Substitutions in a minibinder against a ferredoxin domain protein

The target is a (2Fe-2S) ferredoxin domain-containing protein from Actinomycetes.

Target sequence: MTPKRPAAAASALDSENALVIVCRGGDCGSRRKHPAVDHAAQLTTIRTRVGGAAEVLVSKCLDACEHSNVIVVVPGQEDRTRGAEPVWLGEVNDPDVTADLIDWVTSPTPWSVQPPTLVDIHTFTPTRRSRHELEDPDTVPAARPTRRGRKR

Starting binder sequence: QRRLRFSAEEVRELVEALAELRRPGRGSPLAAHVADVMEHKVREEGELTARQFVNFIEAMRALGPLNAAEFERLMDLIEEIARRYARRQ

Predicted starting complex, target first:
Amino acid sequence: MTPKRPAAAASALDSENALVIVCRGGDCGSRRKHPAVDHAAQLTTIRTRVGGAAEVLVSKCLDACEHSNVIVVVPGQEDRTRGAEPVWLGEVNDPDVTADLIDWVTSPTPWSVQPPTLVDIHTFTPTRRSRHELEDPDTVPAARPTRRGRKR
Amino acid sequence: QRRLRFSAEEVRELVEALAELRRPGRGSPLAAHVADVMEHKVREEGELTARQFVNFIEAMRALGPLNAAEFERLMDLIEEIARRYARRQ
């Protein structure tokens, strides 16, 4: 008799692995607001280059549209235990910023120092509502492998 | 981190350091983007941490040559930051 409570009810803040959450809701991903940004290429580049360093998730609106395009980097369990907290990046609208974000996330110890200079200037403090959206599994669906159920 | 405080001498040192970035050039889309981000933080969000200001300066140094318009815009932003945060002394 195994409890089959799916891990999909867990918030992004409970993820064992680090996450890169790419917001695609509201103004995030909008070609009208951000015509110079190739949003598909941004997401593909992140997915390709982050590799196994973090899981890349696409979220609905995180209620931070004044900061679009938003990316949130969530520490994994080990780093959260040491006090690391999510880093909210706004106006990620230049490919060099995306490249430095990826380099940071894939570095050996991303949570032991402050983010690199170019990444840090894009950080912002989320509102309470935005933080609540990050915790909502309907807004940030887990990208868990469905073929295995849940595996550690 | 709204604790940015600058003496007159520190402002001068920052201005002198930034003068080293002034070079003829066509400009950089990244430099313009960085200036936009910092302007949004100063004028629209109303808060800029001391760490972010230092990192803004370091980012501009790392970007390489600035055209005259980008340099002038950077100087205007630094003067506004200095005025806004100096009043807290």
């Amino acid at each position: 008799m195994t409890p089959k409570r799916p891990a999909a009810a867990a918030s992004a803040l409970d993820s064992e692995n680090a996450l890169v959450i790419v917001c695609r809701g509201g103004d995030c991903g909008s070609r009208r607001k951000h015509p110079a940004v190739d949003h598909a290429a941004q997401l593909t580049t992140i997915r390709t280059r982050v590799g196994g360093a973090a899981e890349v998730l696409v979220s609905k609106c995180l209620d931070a549209c004044e900061h679009s395009n938003v990316i949130v980097v969530v520490p994994g369990q080990e780093d959260r235990t040491r006090g690391a907290e999510p880093v909210w990046l706004g106006e990620v609208n230049d490919p060099d910023v995306t490249a430095d974000l990826i380099d940071w996330v894939t570095s050996p110890t991303p949570w032991s120092v402050q983010p690199p200079t170019l990444v840090d200037i894009h950080t912002f403090t989320p509102t309470r509502r935005s933080r609540h959206e990050l915790e909502d599994p309907d807004t940030v669906p887990a990208a868990r492998p469905t073929r295995r159920g849940r595996k550690r | 981190q709204r604790r940015l405080r600058f003496s007159a001498e520190e402002v001068r040192e920052l201005v002198e350091a930034l003068a080293e970035l002034r070079r003829p050039g066509r400009g950089s889309p990244l430099a313009a983007h960085v200036a936009d981000v910092m302007e949004h933080k100063v004028r629209e969000e109303g808060e800029l941490t001391a760490r972010q200001f230092v990192n803004f300066i370091e980012a501009m140094r790392a970007l390489g040559p600035l055209n005259a318009a980008e340099f002038e815009r950077l100087m205007d932003l630094i003067e506004e930051i200095a005025r806004r945060y100096a009043r807290r002394q």

All structures and binding outcomes here are computed, not measured, and only experiments could confirm them.

Step 1 makes the substitution E47Q in a binder loop, where the glutamate has no lasting contact with the target. If the binder takes on E47Q, its engagement with the target will likely be enhanced. Q47 forms a hydrogen bond to the backbone of target T125. Glutamine has about the same reach as glutamate but is neutral and can donate hydrogen bonds, which may explain the gain. This variant becomes the incumbent, the best design so far and the basis for further substitutions.

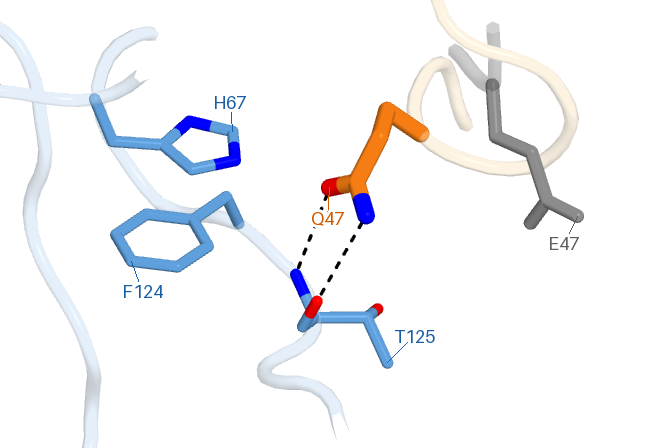
E47Q is shown with the old side chain in gray, the new one in orange, and target H67, F124 and T125 in blue. Each close-up shows one of several predicted models, with close polar atoms joined by dashes; the discussion ignores those that don't recur across predictions.

Step 2 combines L30D and K41R in binder helix 2. L30 rests against target D94, D96 and L118, while K41 hydrogen-bonds to the backbone of target T123. In the modelled complex, the variant binds far less favorably than the incumbent. No reliable binding arrangement emerges. An aspartate beside two target aspartates could be repelled, but its effect cannot be separated from that of K41R. Neither is kept.

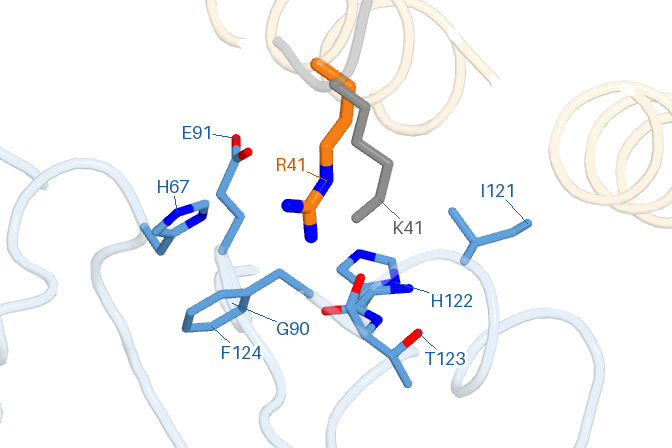
K41R is overlaid on the earlier pose, with target residues including E91, H122 and T123.

Step 3 pairs L30K with M38I. Binder L30 lies against target D94, D96 and L118, and M38, also in helix 2, grazes target I121. With both present, the binder's hold is predicted to loosen greatly. The variant cannot be placed with confidence and is dropped. Lysine might seem a natural partner for the aspartates, but it may be a poor replacement for leucine's branched, nonpolar surface. This step alone cannot assign the loss to either substitution.

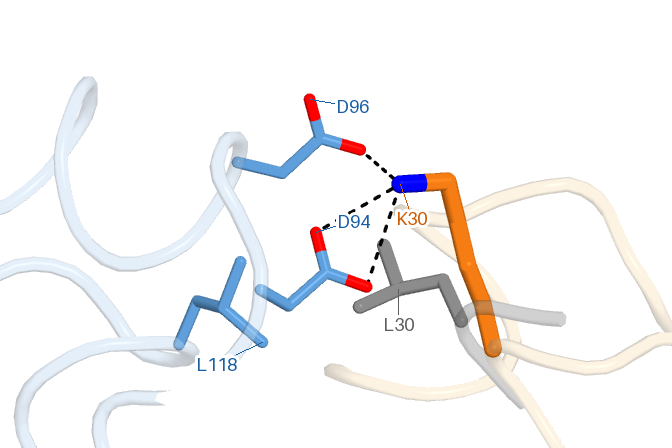
L30K is shown with target D94, D96 and L118.

Step 4 introduces K41M and A59L. Binder K41 bonds to the backbone of target T123, and A59 in helix 3 lightly meets target T117 and I121. The pair is computed to weaken binding sharply, leaving no dependable model of the contacts. Methionine cannot donate lysine's hydrogen bond, and leucine may crowd a space that suits alanine. Either could be responsible, and the incumbent stays.

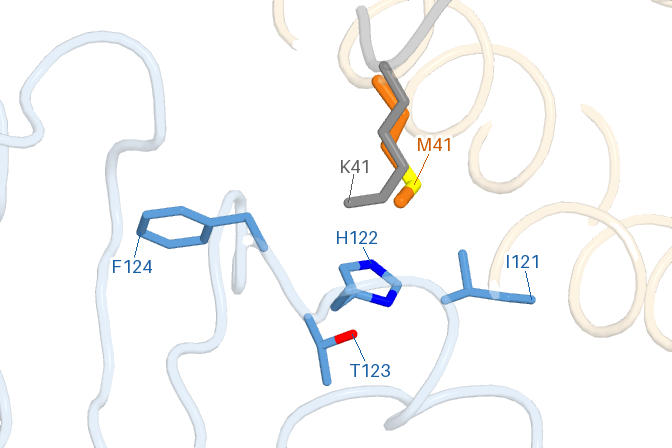
K41M is overlaid on the earlier pose beside target I121, H122, T123 and F124.

Step 5 tries M38I with Y85F. Binder M38 has only glancing contact with target I121, and Y85 in helix 4 has no steady partner on the target. This variant should, by prediction, bind more tightly than the incumbent. I38 still only grazes I121 and F85 makes no lasting contact, although binder R3 gains a hydrogen bond to target T125. The local contacts do not explain the gain, and neither substitution can claim it alone. Both are carried forward. Since I38 is tolerated here, L30K becomes the likelier cause of the loss in step 3.

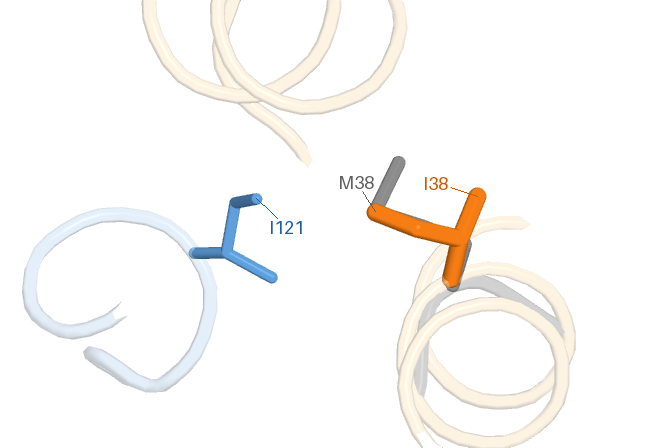
M38I is shown with target I121.

Step 6 makes L30T and Q52L. Binder L30 sits against target D94 and D96. Q52 in helix 3 leans on target D120 and hydrogen-bonds to the backbones of D120 and T123, as well as to the T123 side chain. The resulting complex is predicted to be much looser than with the incumbent, and its geometry is uncertain. A leucine side chain cannot make glutamine's hydrogen bonds, while threonine offers less nonpolar surface at position 30, so both may contribute. The pair is discarded.

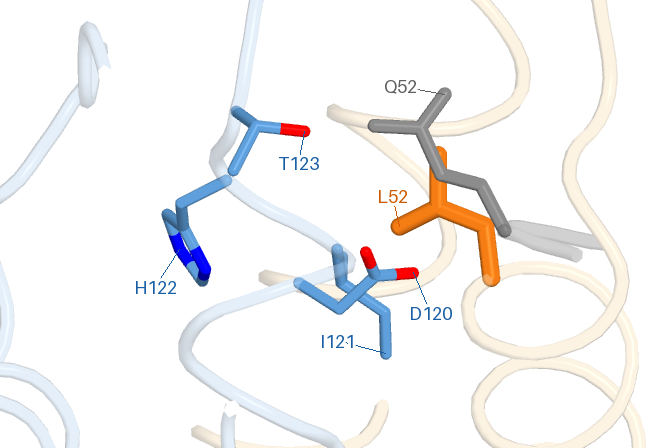
Q52L is overlaid on the earlier pose beside target D120, I121, H122 and T123.

Step 7 alters binder helix 3 with R51H and N55T. R51 lies along target Q114 and forms a salt bridge with D120, while N55 touches target T117 and I121 and hydrogen-bonds to D120. If the binder takes on both, its engagement is expected to be severely impaired. T55 retains the same partners, and H51 hydrogen-bonds to Q114, but the salt bridge disappears and binder Q52 no longer rests on D120. Histidine is shorter than arginine and mostly neutral, so the lost charge pairing is a plausible cause, though N55T may share in it. Neither is retained.

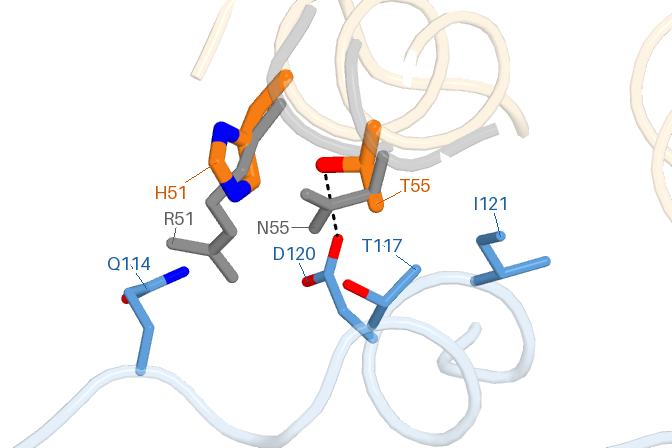
R51H and N55T are shown with target Q114, T117, D120 and I121.

Step 8 brings in E58L and L66E. Binder E58 in helix 3 just brushes target T117, and L66, in a loop, has no persistent target contact. In the computed complex, the variant binds more favorably than the incumbent. Neither new residue engages the target steadily. Binder V37 also loses its contact with target H122, and Q47 loses its bond to target T125, so the contacts do not account for the improvement. Both substitutions join the incumbent.

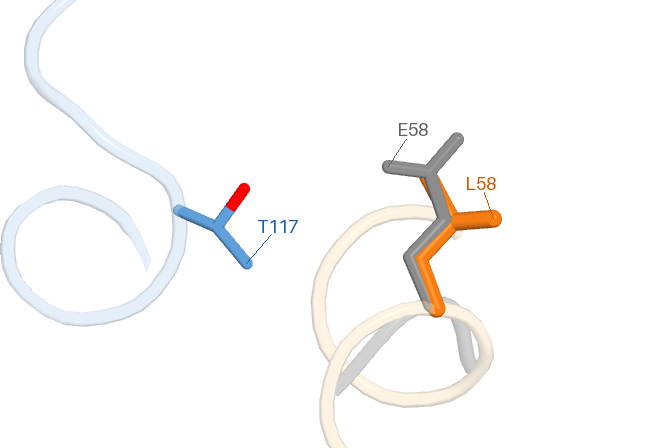
E58L is shown with target T117.

Step 9 tests L30E alone, replacing the binder leucine that meets target D94, D96 and L118. With glutamate there, the binder's hold is expected to loosen markedly. No trustworthy pose is found, and L30 stays. This time the loss belongs to one position. It probably reflects the removal of a well-fitted nonpolar side chain, perhaps compounded by repulsion from the aspartates.

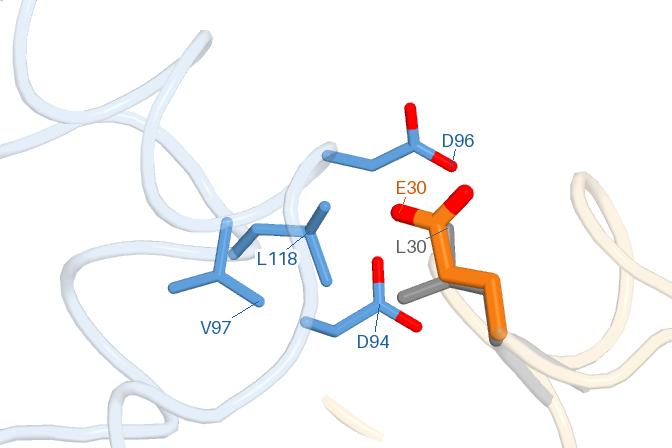
L30E is overlaid on the earlier pose beside target D94, D96, V97 and L118.

Step 10 combines Q1D and H33D. Q1, at the binder's amino terminus, has no regular target contact. H33 in helix 2 nestles against target E91, N93 and D94, and hydrogen-bonds to the E91 backbone and to H122. Together the substitutions greatly weaken predicted binding, and the binder's placement is unresolved. H33D is the more suspect of the two, since it trades a well-connected ring for a short acid among acidic neighbors. Both are set aside.

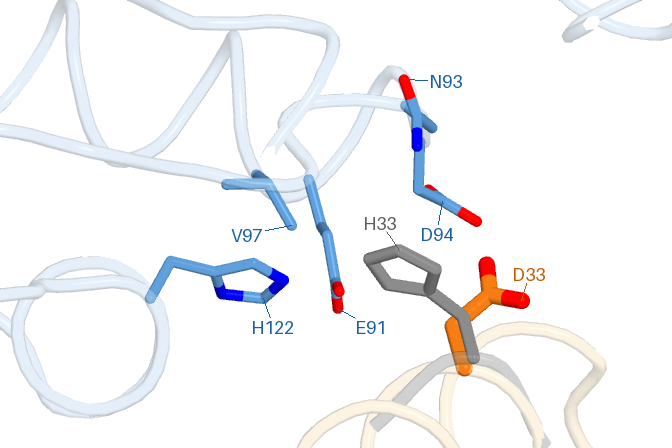
H33D is shown with target E91, N93, D94, V97 and H122.

Step 11 makes F56L in binder helix 3, where the phenylalanine only skims target I121. The variant is expected to bind far less tightly than the incumbent. L56 still skims I121. Elsewhere, binder H33 loses its packing against target E91 and Q52 its packing against target D120, while binder V37 regains target H122 and binder D36 is no longer near the like-charged E91. These scattered shifts suggest that the aromatic ring helps position the binding helices. F56 is kept.

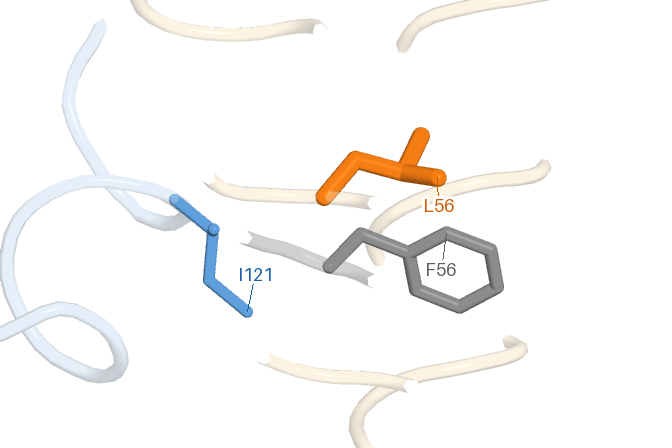
F56L is shown with target I121.

Step 12 pairs N55L with A59Q. Binder N55 hydrogen-bonds to target D120 and contacts T117 and I121, both of which binder A59 touches lightly. The modelled complex is likely much looser than with the incumbent, and no pose is secure enough to interpret. Leucine gives up the side-chain hydrogen bond, and glutamine may be too large at position 59, as leucine may have been in step 4. The effects are not separable, and the incumbent stands.

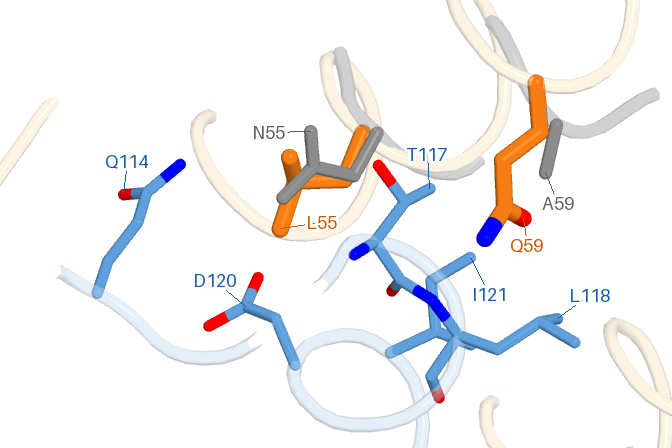
N55L and A59Q are overlaid on the earlier pose, with target residues including T117, D120 and I121.

Step 13 puts L30F at the binder's contact with target D94, D96 and L118. If the binder takes on L30F, its predicted engagement is heavily impaired. It has no well-defined placement, and the substitution is rejected. Nonpolar character alone appears insufficient here, as a larger, flat ring may not fit where leucine does.

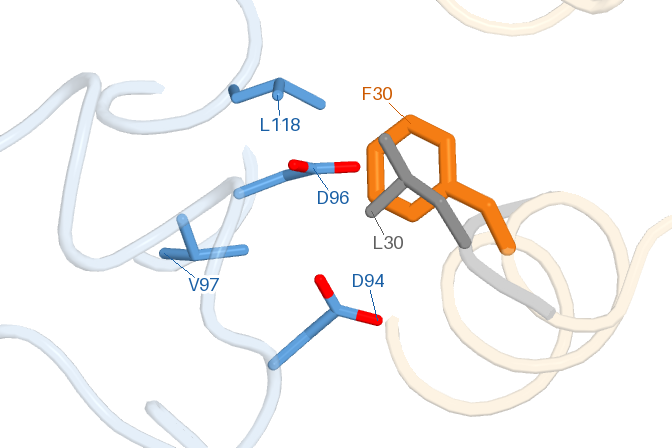
L30F is shown with target D94, D96, V97 and L118.

Step 14 tries L30V at the same site against target D94, D96 and L118. In the calculations, this variant binds much less favorably than the incumbent, again without a convincing pose. Valine is shorter and branches closer to the backbone, so it may fall short of target L118, and it generally suits helices less well. Leucine remains, and a need for its particular shape would fit all the replacements tried.

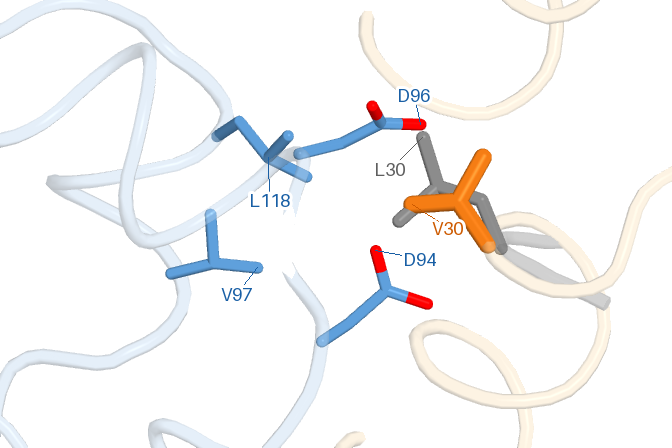
L30V is shown with target D94, D96, V97 and L118.

Step 15 joins K41N to R51H. Binder K41 bonds to the backbone of target T123, while R51 lies against target Q114, hydrogen-bonds to it and forms a salt bridge with D120. The pair is predicted to weaken binding substantially and is not adopted. The new contacts cannot be read reliably. Both substitutions shorten a long, positive side chain, so lost reach and lost charge are each possible reasons.

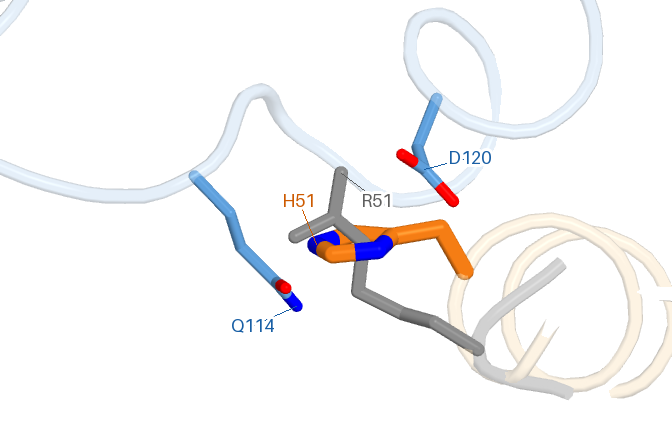
R51H is overlaid on the earlier pose beside target Q114 and D120.

Step 16 combines L30E and V37Y in binder helix 2. L30 contacts target D94, D96 and L118, and V37 rests on target E91. The variant should bind far less tightly than the incumbent, according to the prediction. The binder adopts a different pose, in which E30 touches target T117 and hydrogen-bonds to its backbone and side chain. Y37 lies against target D94, V97, L118, I121 and H122, with a hydrogen bond to H122. These new contacts apparently fail to compensate for the original arrangement, and the incumbent is unchanged.

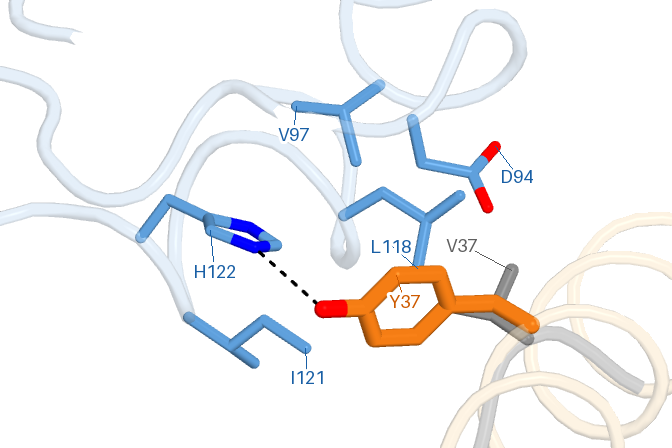
V37Y is shown with target D94, V97, L118, I121 and H122, with the old binder overlaid on the new pose.

Step 17 makes E10D and R12E in binder helix 1, where neither original residue has a sustained target contact. The complex is predicted to be far looser than with the incumbent. Neither new residue engages the target, and the only contact change is that binder D36 is no longer close to target E91, which does not explain the loss. Added negative charge might disfavor an acidic site or disturb the binder's own fold. The pair is dropped.

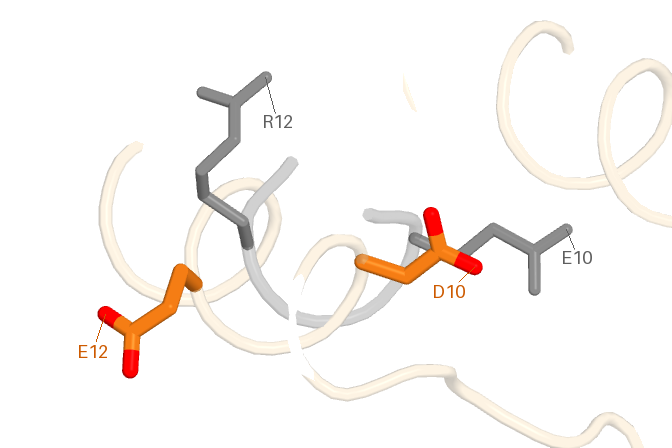
E10D and R12E are shown, with no target residue close enough to be drawn.

The best design overall is the incumbent from step 8, carrying M38I, E47Q, E58L, L66E and Y85F. It is predicted to bind far better than the starting binder, and its interface is modelled with confidence.

Final binder sequence: QRRLRFSAEEVRELVEALAELRRPGRGSPLAAHVADVIEHKVREEGQLTARQFVNFILAMRALGPENAAEFERLMDLIEEIARRFARRQ

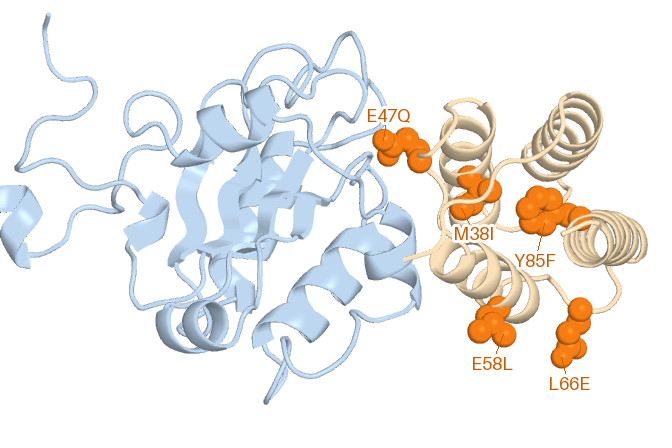
The whole final complex is shown with the target in pale blue, the binder in pale orange, and side chains that differ from the start as orange spheres.

The predictions favor a binder that meets this target through helices 2 and 3. On helix 2, position 30 calls for leucine against target D94, D96 and L118. Histidine at 33 links the target's E91 backbone to H122, V34 covers target I121, and V37 and H40 meet target E91. Lysine at 41 supplies a hydrogen bond to the target's T123 backbone.

On helix 3, the favored side chains are polar ones gathered around target D120: arginine at 51 for the salt bridge, glutamine at 52 for bonds to D120 and T123, and asparagine at 55 for a further bond to D120. Phenylalanine at 56 is preferred despite its slight contact, and a small residue seems suitable at 59. The evidence for positions 33, 41, 51, 52, 55 and 59 comes only from paired substitutions, while 34 and 40 are untested.

The predicted gains come from positions with little or no initial contact, so the margins of the interface look like the best place to explore, though the helix 1 pair shows that they carry risk too. The predictions argue against reshaping L30 or shrinking F56, adding acids beside the target's acidic residues, and removing the hydrogen bonds and salt bridge around target D120 and T123.